Q: What is the starting design, and how does it sit on its target?

A: The target is a SpoIIAA-like protein from Hymenobacter, possibly a single domain of it: MSVPASILSPEPEPGYTPPPRAEHLGLLRDEHGAPLLRLLYYTAESLLYAQWFGNLTAESVVAGARAALVAQQQLQPALLLNDKSVATGDWTESMDWLEVEWLPLTLRHGLRAFAYVFAPDMLNQPSALDFAARVSRQLSIQLFYDLDTALTWLRRQA

The starting design is a helical minibinder: MKEKREATEDDIDLGLRILIASIKKMIREGVDLSDEENLEKVLDELVKTMLEIYDVDEDNVRKSLEEEMKKDEEFLELYEEIKQ

In silico complex, binder last:
């Protein structure tokens, strides 16, 4: 039995207000023009989605996090989905900045929960675990291997 | 307290889209932006937030914000609804 057509797209009723859509805030690029960070904002869920690309460095993580802080200042998201599932690289030298500068600002802007999605790539995972250990006393953070599980957890933090 | 950073073109574009998202959020939350004086005040306040972060020209950012708002179909729909 194939999927019935009736579950694919019921026609909306008259006067129906469509659900809020993602605000596509932008795509930052590195100094070589390659994608670095995509930011999407889901107004109804108070969720900022940060998707990282490429071989990250401490400098590029700081640059992307500064851009995310602008979004946090203005939009006050309660939830952050930090997706590094396709990113690589060693950003260890940004840990002090993240703990000392980024963390107080992100908390001031109202962040309540942070889901970190890492690649199955073992190269990135120690940095993510170190980051989580540094911030977990002040910020509700959890690490995940897949996006759907992270989203489910974030929605329960709302 | 922080030193302002020099803005890239990507920084400015991202900043403007964040400001437009903020305006739409305010409308959805019931902030009265149908009053032109209130809208002007909100736009001025939003532009100031970019000046706090980036070394950019206030008049240029304000003009760019207004130009990009006119291109945002969702903003235009929301604004038309509150004007009625």
């Amino acid at each position: 039995m194939s999927v019935p057509a009736s579950i694919l797209s019921p026609e909306p009723e008259p006067g129906y207000t469509p659900p809020p859509r993602a605000e596509h805030l932008g795509l930052l690029r590195d100094e070589h023009g390659a994608p670095l960070l995509r930011l999407l904002y889901y107004t109804a869920e108070s969720l900022l989605y940060a998707q990282w690309f490429g071989n990250l460095t401490a400098e590029s993580v700081v640059a992307g996090a500064r851009a995310a802080l602008v979004a946090q200042q203005q939009l006050q998201p309660a939830l952050l989905l930090n997706d590094k599932s396709v990113a690589t690289g060693d950003w260890t030298e940004s840990m002090d900045w993240l703990e000392v500068e980024w963390l107080p600002l992100t908390l001031r802007h109202g962040l309540r929960a942070f889901a970190y999605v890492f690649a199955p790539d073992m190269l990135n995972q120690p940095s993510a675990l170190d980051f989580a250990a540094r911030v977990s006393r002040q910020l509700s953070i959890q690490l995940f291997y897949d996006l759907d599980t992270a989203l489910t957890w974030l929605r329960r933090q709302a | 307290m922080k030193e302002k950073r020099e803005a890239t073109e990507d920084d400015i574009d991202l900043g403007l889209r964040i400001l437009i998202a903020s305006i739409k959020k305010m409308i959805r939350e019931g902030v009265d932006l149908s009053d032109e004086e209130n809208l002007e005040k909100v736009l001025d306040e939003l532009v100031k937030t970019m000046l706090e972060i980036y070394d950019v020209d206030e008049d240029n950012v304000r003009k760019s914000l207004e130009e990009e708002m006119k291109k945002d179909e969702e903003f235009l729909e929301l604004y038309e609804e509150i004007k009625q």

Every structure and binding effect here is computed rather than measured. The binder's first helix lies across a target strand and helix, with Leu14 against target Leu25, Gly26, Leu28 and Leu39, and Ile18 against target Leu25, Val70, Ala71, Gln74 and Leu75. Binder Lys24 and Arg28 form salt bridges with target Glu23. From the second helix, Thr49 hydrogen-bonds to target Gln74 and Ile53 meets target Val70.

Q: Does p.Arg17Val in the binder's first helix hurt binding?

A: Yes, it is predicted to. Both side chains touch target Leu25, but binder Leu14 loses target Leu39 and binder Ala21 loses target Leu75, despite new hydrogen bonds elsewhere. Valine is less comfortable in helices than arginine, which may unsettle the packing.

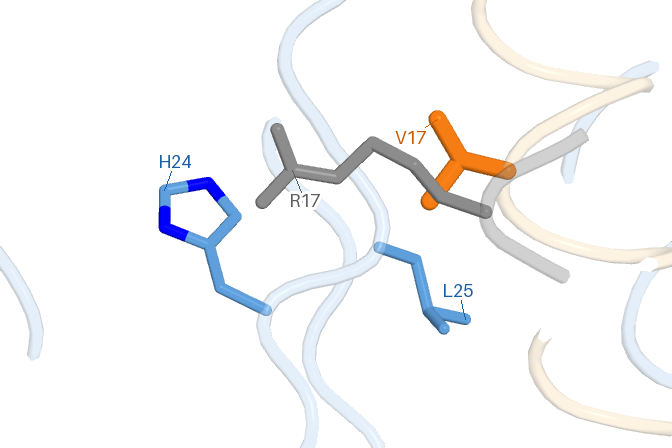
Close-up of p.Arg17Val beside target His24 and Leu25, with the old side chain gray, the new one orange and target residues blue. In every panel, a dashed line is a polar contact in that particular model; some don't hold up in repeat predictions, and the text doesn't count them.

Q: Following p.Arg17Trp, p.Leu46Ile and p.Glu74Tyr, how does the binder compare with the running best?

A: It is predicted to bind far worse, and cannot be placed reliably. Previously, Arg17 lay on target Leu25, Leu46 grazed target Gln74, and Glu74 sat near the similarly charged target Glu23. Tryptophan's bulk may crowd the strand, but no substitution can be singled out.

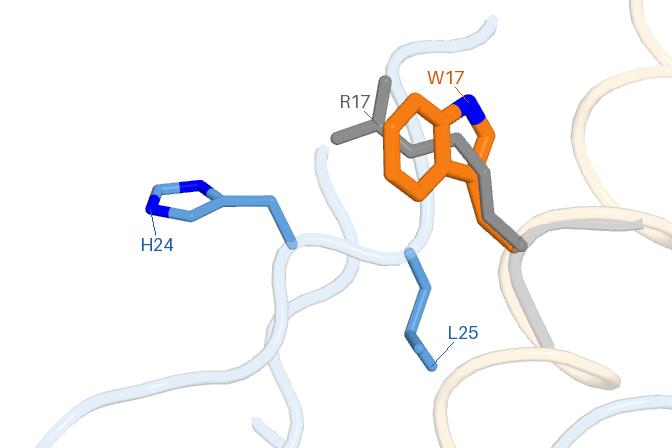
Close-up of p.Arg17Trp with target His24 and Leu25.

Q: In which direction does p.Ala21Lys shift affinity?

A: Sharply upward in the prediction, making this the running best. Alanine touched target Glu23 and Leu75, whereas lysine lies along target Leu25 and hydrogen-bonds to the backbone of target His24. The binder also shifts, bringing Leu19 onto target Val70 and Thr49 into a hydrogen bond with target Gln73. The gain may owe as much to this repositioning as to lysine's reach.

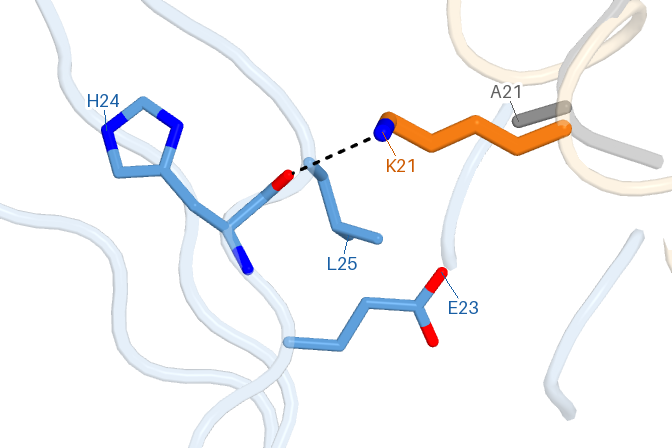
Close-up of p.Ala21Lys with target Glu23, His24 and Leu25, the old binder laid onto the new pose.

Q: Does p.Glu52Asp improve complementarity at the interface?

A: No, predicted binding worsens. Either acid in this second-helix position forms a salt bridge with target Arg108, and binder Thr49 even gains contacts with target Val70 and Gln74. The contacts do not explain the loss.

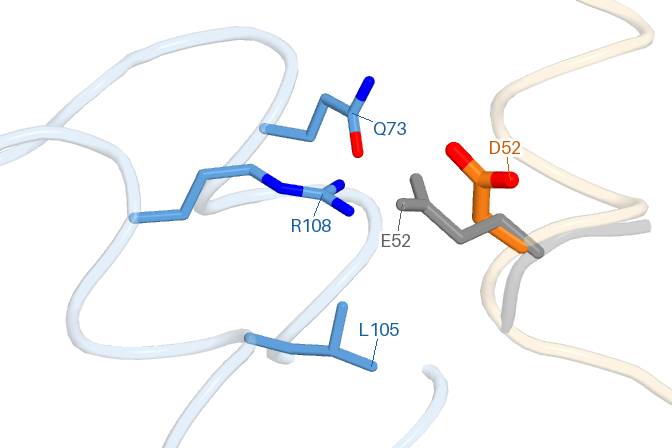
Close-up of p.Glu52Asp with target Gln73, Leu105 and Arg108.

Q: What is the likely effect of p.Leu14Asn with p.Met50Thr?

A: A large predicted loss, with no dependable pose. Leu14 was nestled against target Gly26, Leu28, Leu39 and Ala67, while Met50 only brushed target Val70. A polar amide on that greasy patch is the likelier cause, though the pair is not separated.

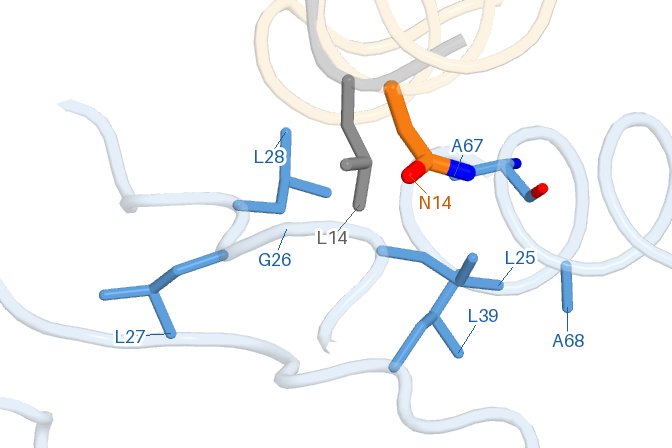
Close-up of p.Leu14Asn with target Gly26, Leu28, Leu39 and Ala67, the variant laid onto the earlier design's pose.

Q: Do p.Asp11Glu and p.Leu19Gly hurt binding?

A: No, they are predicted to help, and both enter the running best. The longer Glu11 skims target Ala63 as well as Leu28, while Gly19 gives up leucine's packing on target Val70 and Gln74. At the binder's N-terminus, Met1 reaches target Leu105, and the backbones of Lys2 and Glu3 hydrogen-bond to target Glu101 and Arg66, respectively. Some hydrogen bonds to target Gln73 and Gln74 go. Removing bulk may let the binder resettle, but neither substitution can take the credit alone.

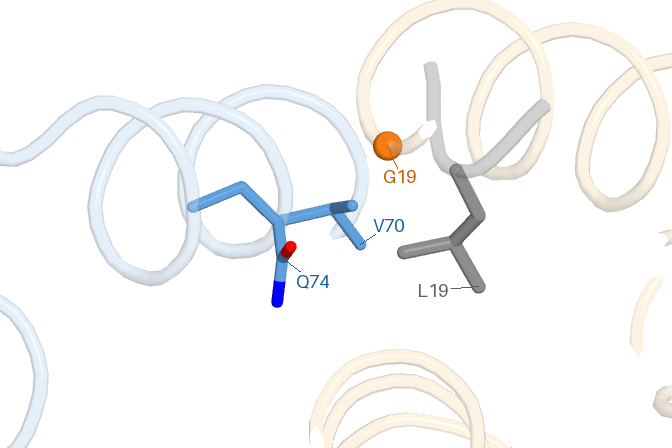
Close-up of p.Leu19Gly with target Val70 and Gln74.

Q: Following p.Leu14Met, how does the binder compare with the running best?

A: It is expected to bind comparably, so leucine stays. In the running best, Leu14 packs only against target Gly26, whereas flexible methionine spreads over target Leu25 through Leu28 and Leu39. Binder Asp10 also gains a hydrogen bond to the backbone of target Arg29. However, binder Lys2 loses its bond to target Glu101 and binder Glu52 its salt bridge with target Arg108, so the changes may cancel.

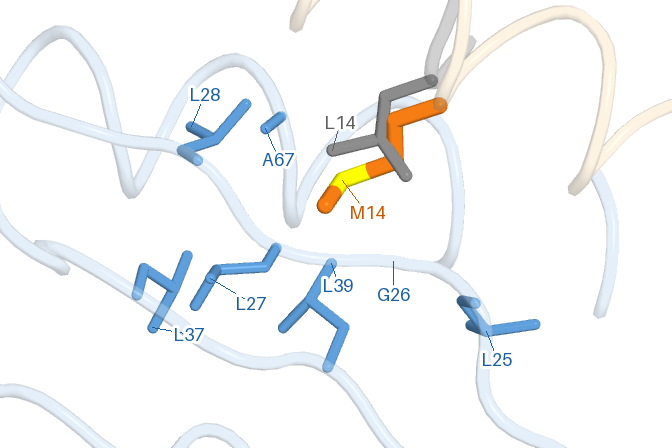
Close-up of p.Leu14Met with target Leu25, Gly26, Leu27, Leu28 and Leu39.

Q: Which way do p.Lys2Asp and p.Glu45Pro move affinity?

A: Downward, by prediction. Asp2 lacks the backbone hydrogen bond that lysine made to target Glu101, and binder Met1 leaves target Trp97 and Leu105. Position 45 barely reaches target Gln74 either way. An acid near Glu101 may repel the N-terminus, and proline may strain the second helix.

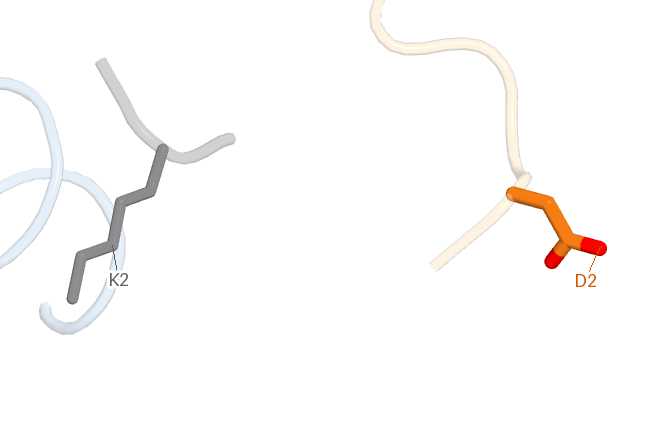
Close-up of p.Lys2Asp, the old binder laid onto the new pose, with no target residue near enough to draw.

Q: Does p.Arg17Pro improve the fit to the target?

A: No, predicted binding worsens greatly. Arginine lightly touched target Leu25 and Gly26, while proline makes no lasting contact. Binder Ile18 loses target Val70, and the Met1 packing goes too. Proline cannot donate a backbone hydrogen bond, so it probably distorts the main binding helix.

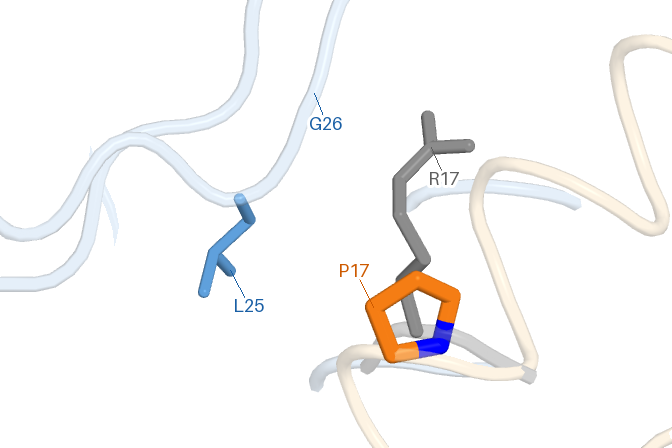
Close-up of p.Arg17Pro with target Leu25 and Gly26.

Q: What should be expected of p.Lys21Asn with p.Tyr54Glu?

A: A large predicted loss, with the binder's placement left uncertain. In the running best, Lys21 lies on target Leu25 and forms a salt bridge with target Glu23, while the loop residue Tyr54 rests on target Arg66. Asparagine lacks lysine's charge and reach, and glutamate lacks the flat ring, though its charge might seem to suit arginine. Either change could be responsible.

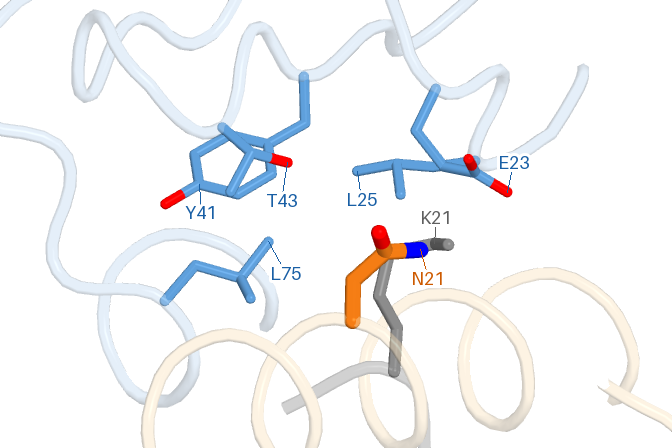
Close-up of p.Lys21Asn with target Glu23, Leu25 and Leu75.

Q: Do p.Leu14Met, p.Lys21Ala and p.Glu52Asp together hurt binding?

A: No, predicted binding improves, and all are carried forward. Met14 again extends from target Gly26 across the strand and onto Leu39. Binder Asp10 gains a salt bridge and a hydrogen bond with target Arg29. Ala21 gives up the salt bridge but packs against target Glu23 and Leu75, and Asp52 leaves target Arg108, merely brushing Gln73. Earlier, methionine alone was neutral, aspartate lost ground and lysine far outdid alanine, so these effects appear to depend on the surrounding sequence and pose.

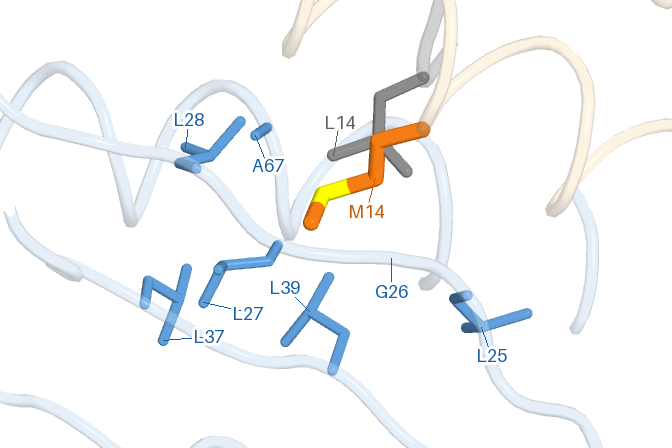
Close-up of p.Leu14Met with target Leu25 through Leu28 and Leu39.

Q: Following p.Asp13Glu and p.Ser22Ala, how does the binder compare with the running best?

A: Predicted binding is similar, and neither is kept. Position 13 has no persistent target contact with either acid. Ala22 still packs on target Gln74 but loses serine's hydrogen bond to its backbone, suggesting that bond contributes little.

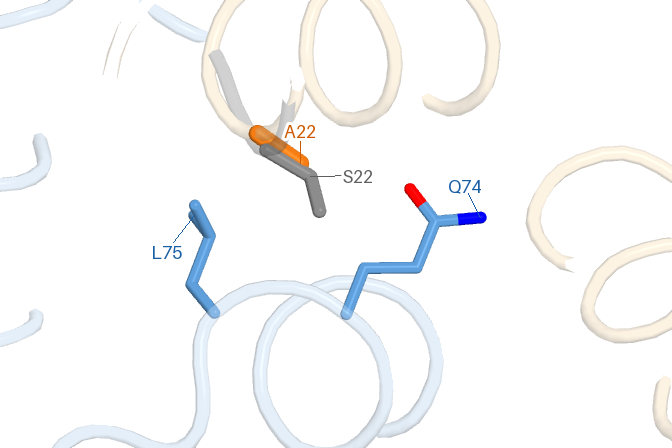
Close-up of p.Ser22Ala with target Gln74 and Leu75.

Q: In which direction do p.Lys2Ser, p.Tyr54Gly and p.Glu81Asp shift affinity?

A: It is predicted to drop. Ser2 loses the salt bridge that Lys2 now makes with target Glu101, Gly54 has no side chain to lay on target Arg66, and binder Ile18 slips off target Leu75. Position 81 stays clear of the target, so the other two substitutions are the likelier causes.

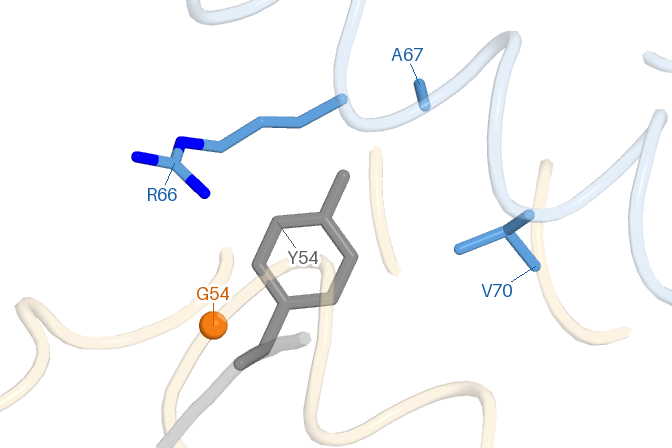
Close-up of p.Tyr54Gly with target Arg66, Ala67 and Val70.

Q: Do p.Ala21Leu and p.Tyr54Thr improve complementarity?

A: No, computed binding is far worse. Leu21 keeps alanine's contacts with target Glu23 and Leu75, and Thr54 still touches target Arg66. Yet binder Lys24 loses its salt bridge with target Glu23, and binder Glu11 leaves target Leu28. Branched leucine may fit poorly where small alanine and flexible lysine are accommodated, or threonine may be a poor stand-in for the ring.

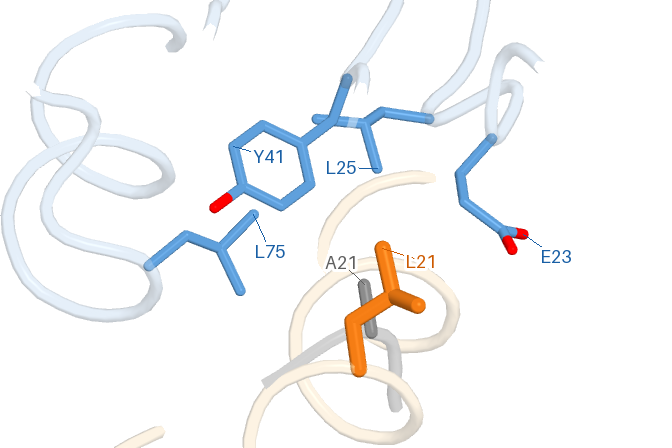
Close-up of p.Ala21Leu with target Glu23, Leu25, Tyr41 and Leu75.

Q: What is the likely effect of p.Glu3Asp, p.Ala7Pro and p.Ser22Ala?

A: No real change is predicted, so the running best stands. Either acid at position 3 only grazes target Arg66, and position 7 stays off the target, in a loop that plausibly tolerates proline. Ala22 again forfeits the hydrogen bond to target Gln74, while the backbone of binder Gly19 gains one.

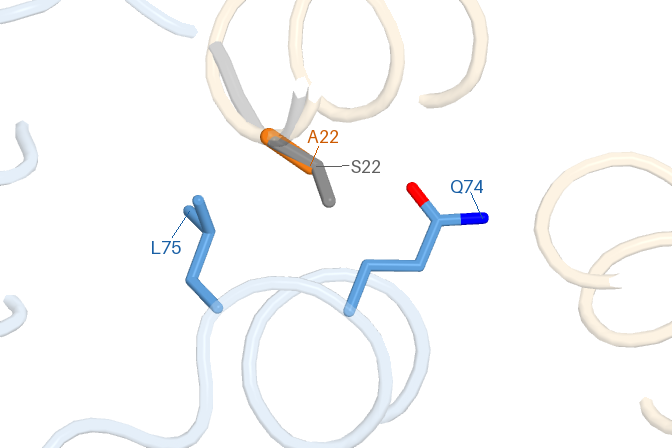
Close-up of p.Ser22Ala with target Gln74 and Leu75.

Q: Do p.Lys2Glu, p.Glu11Asp and p.Met14Leu hurt binding?

A: Yes, severely in the prediction. Glu2 loses the salt bridge with target Glu101, the shorter Asp11 hardly reaches target Leu28, and Leu14 drops target Leu27 and Leu28. Binder Thr49 and Met50 also leave target Val70. Charge repulsion and thinner coverage of the strand may both contribute.

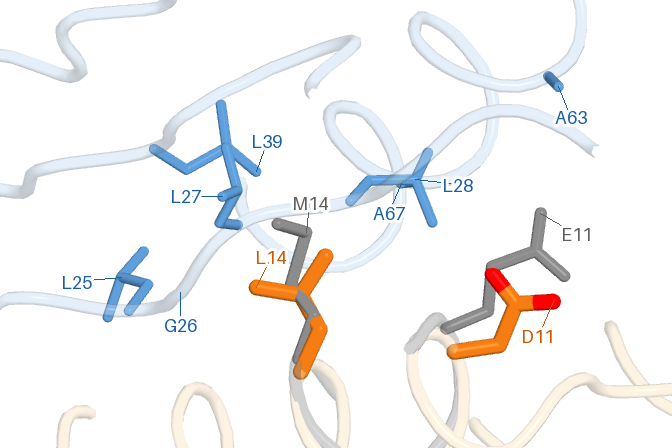
Close-up of p.Met14Leu and p.Glu11Asp with target Leu25 through Leu28, Leu39 and Ala63.

Q: Which design is best overall?

A: The variant carrying p.Asp11Glu, p.Leu14Met, p.Leu19Gly and p.Glu52Asp relative to the start, with position 21 back to alanine. It has a confidently modelled interface and is predicted to bind far better than the starting design: MKEKREATEDEIDMGLRIGIASIKKMIREGVDLSDEENLEKVLDELVKTMLDIYDVDEDNVRKSLEEEMKKDEEFLELYEEIKQ

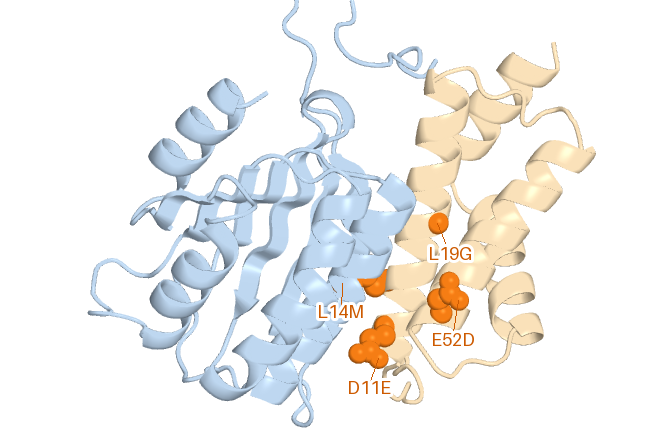
The whole final complex, with the target pale blue, the binder pale orange and side chains that differ from the start as orange spheres.

Q: What does this target want from a binder?

A: The predictions favor an unbroken first helix with a hydrophobic center: methionine, or in some backgrounds leucine, at 14 over the target strand around Gly26, and Ile18 among target Leu25, Val70 and Leu75. They favor arginine at 17, and alanine or lysine at 21 depending on context. From the second helix, Thr49 hydrogen-bonds to target Gln73 and Gln74, while Met50 and Ile53 cover target Val70.

Around the rim, the favored design pairs binder Lys2 with target Glu101, Asp10 with target Arg29, and Lys24 and Arg28 with target Glu23. It also lays Glu11 on target Leu28 and Tyr54 on target Arg66. Positions 3, 7, 13 and 22 appear tolerant of the changes tried.

The predictions argue most directly against valine or proline at 17. They also disfavor an acid at 2, asparagine at 14, asparagine or leucine at 21, and losing the ring at 54, although each of those appears only alongside other substitutions.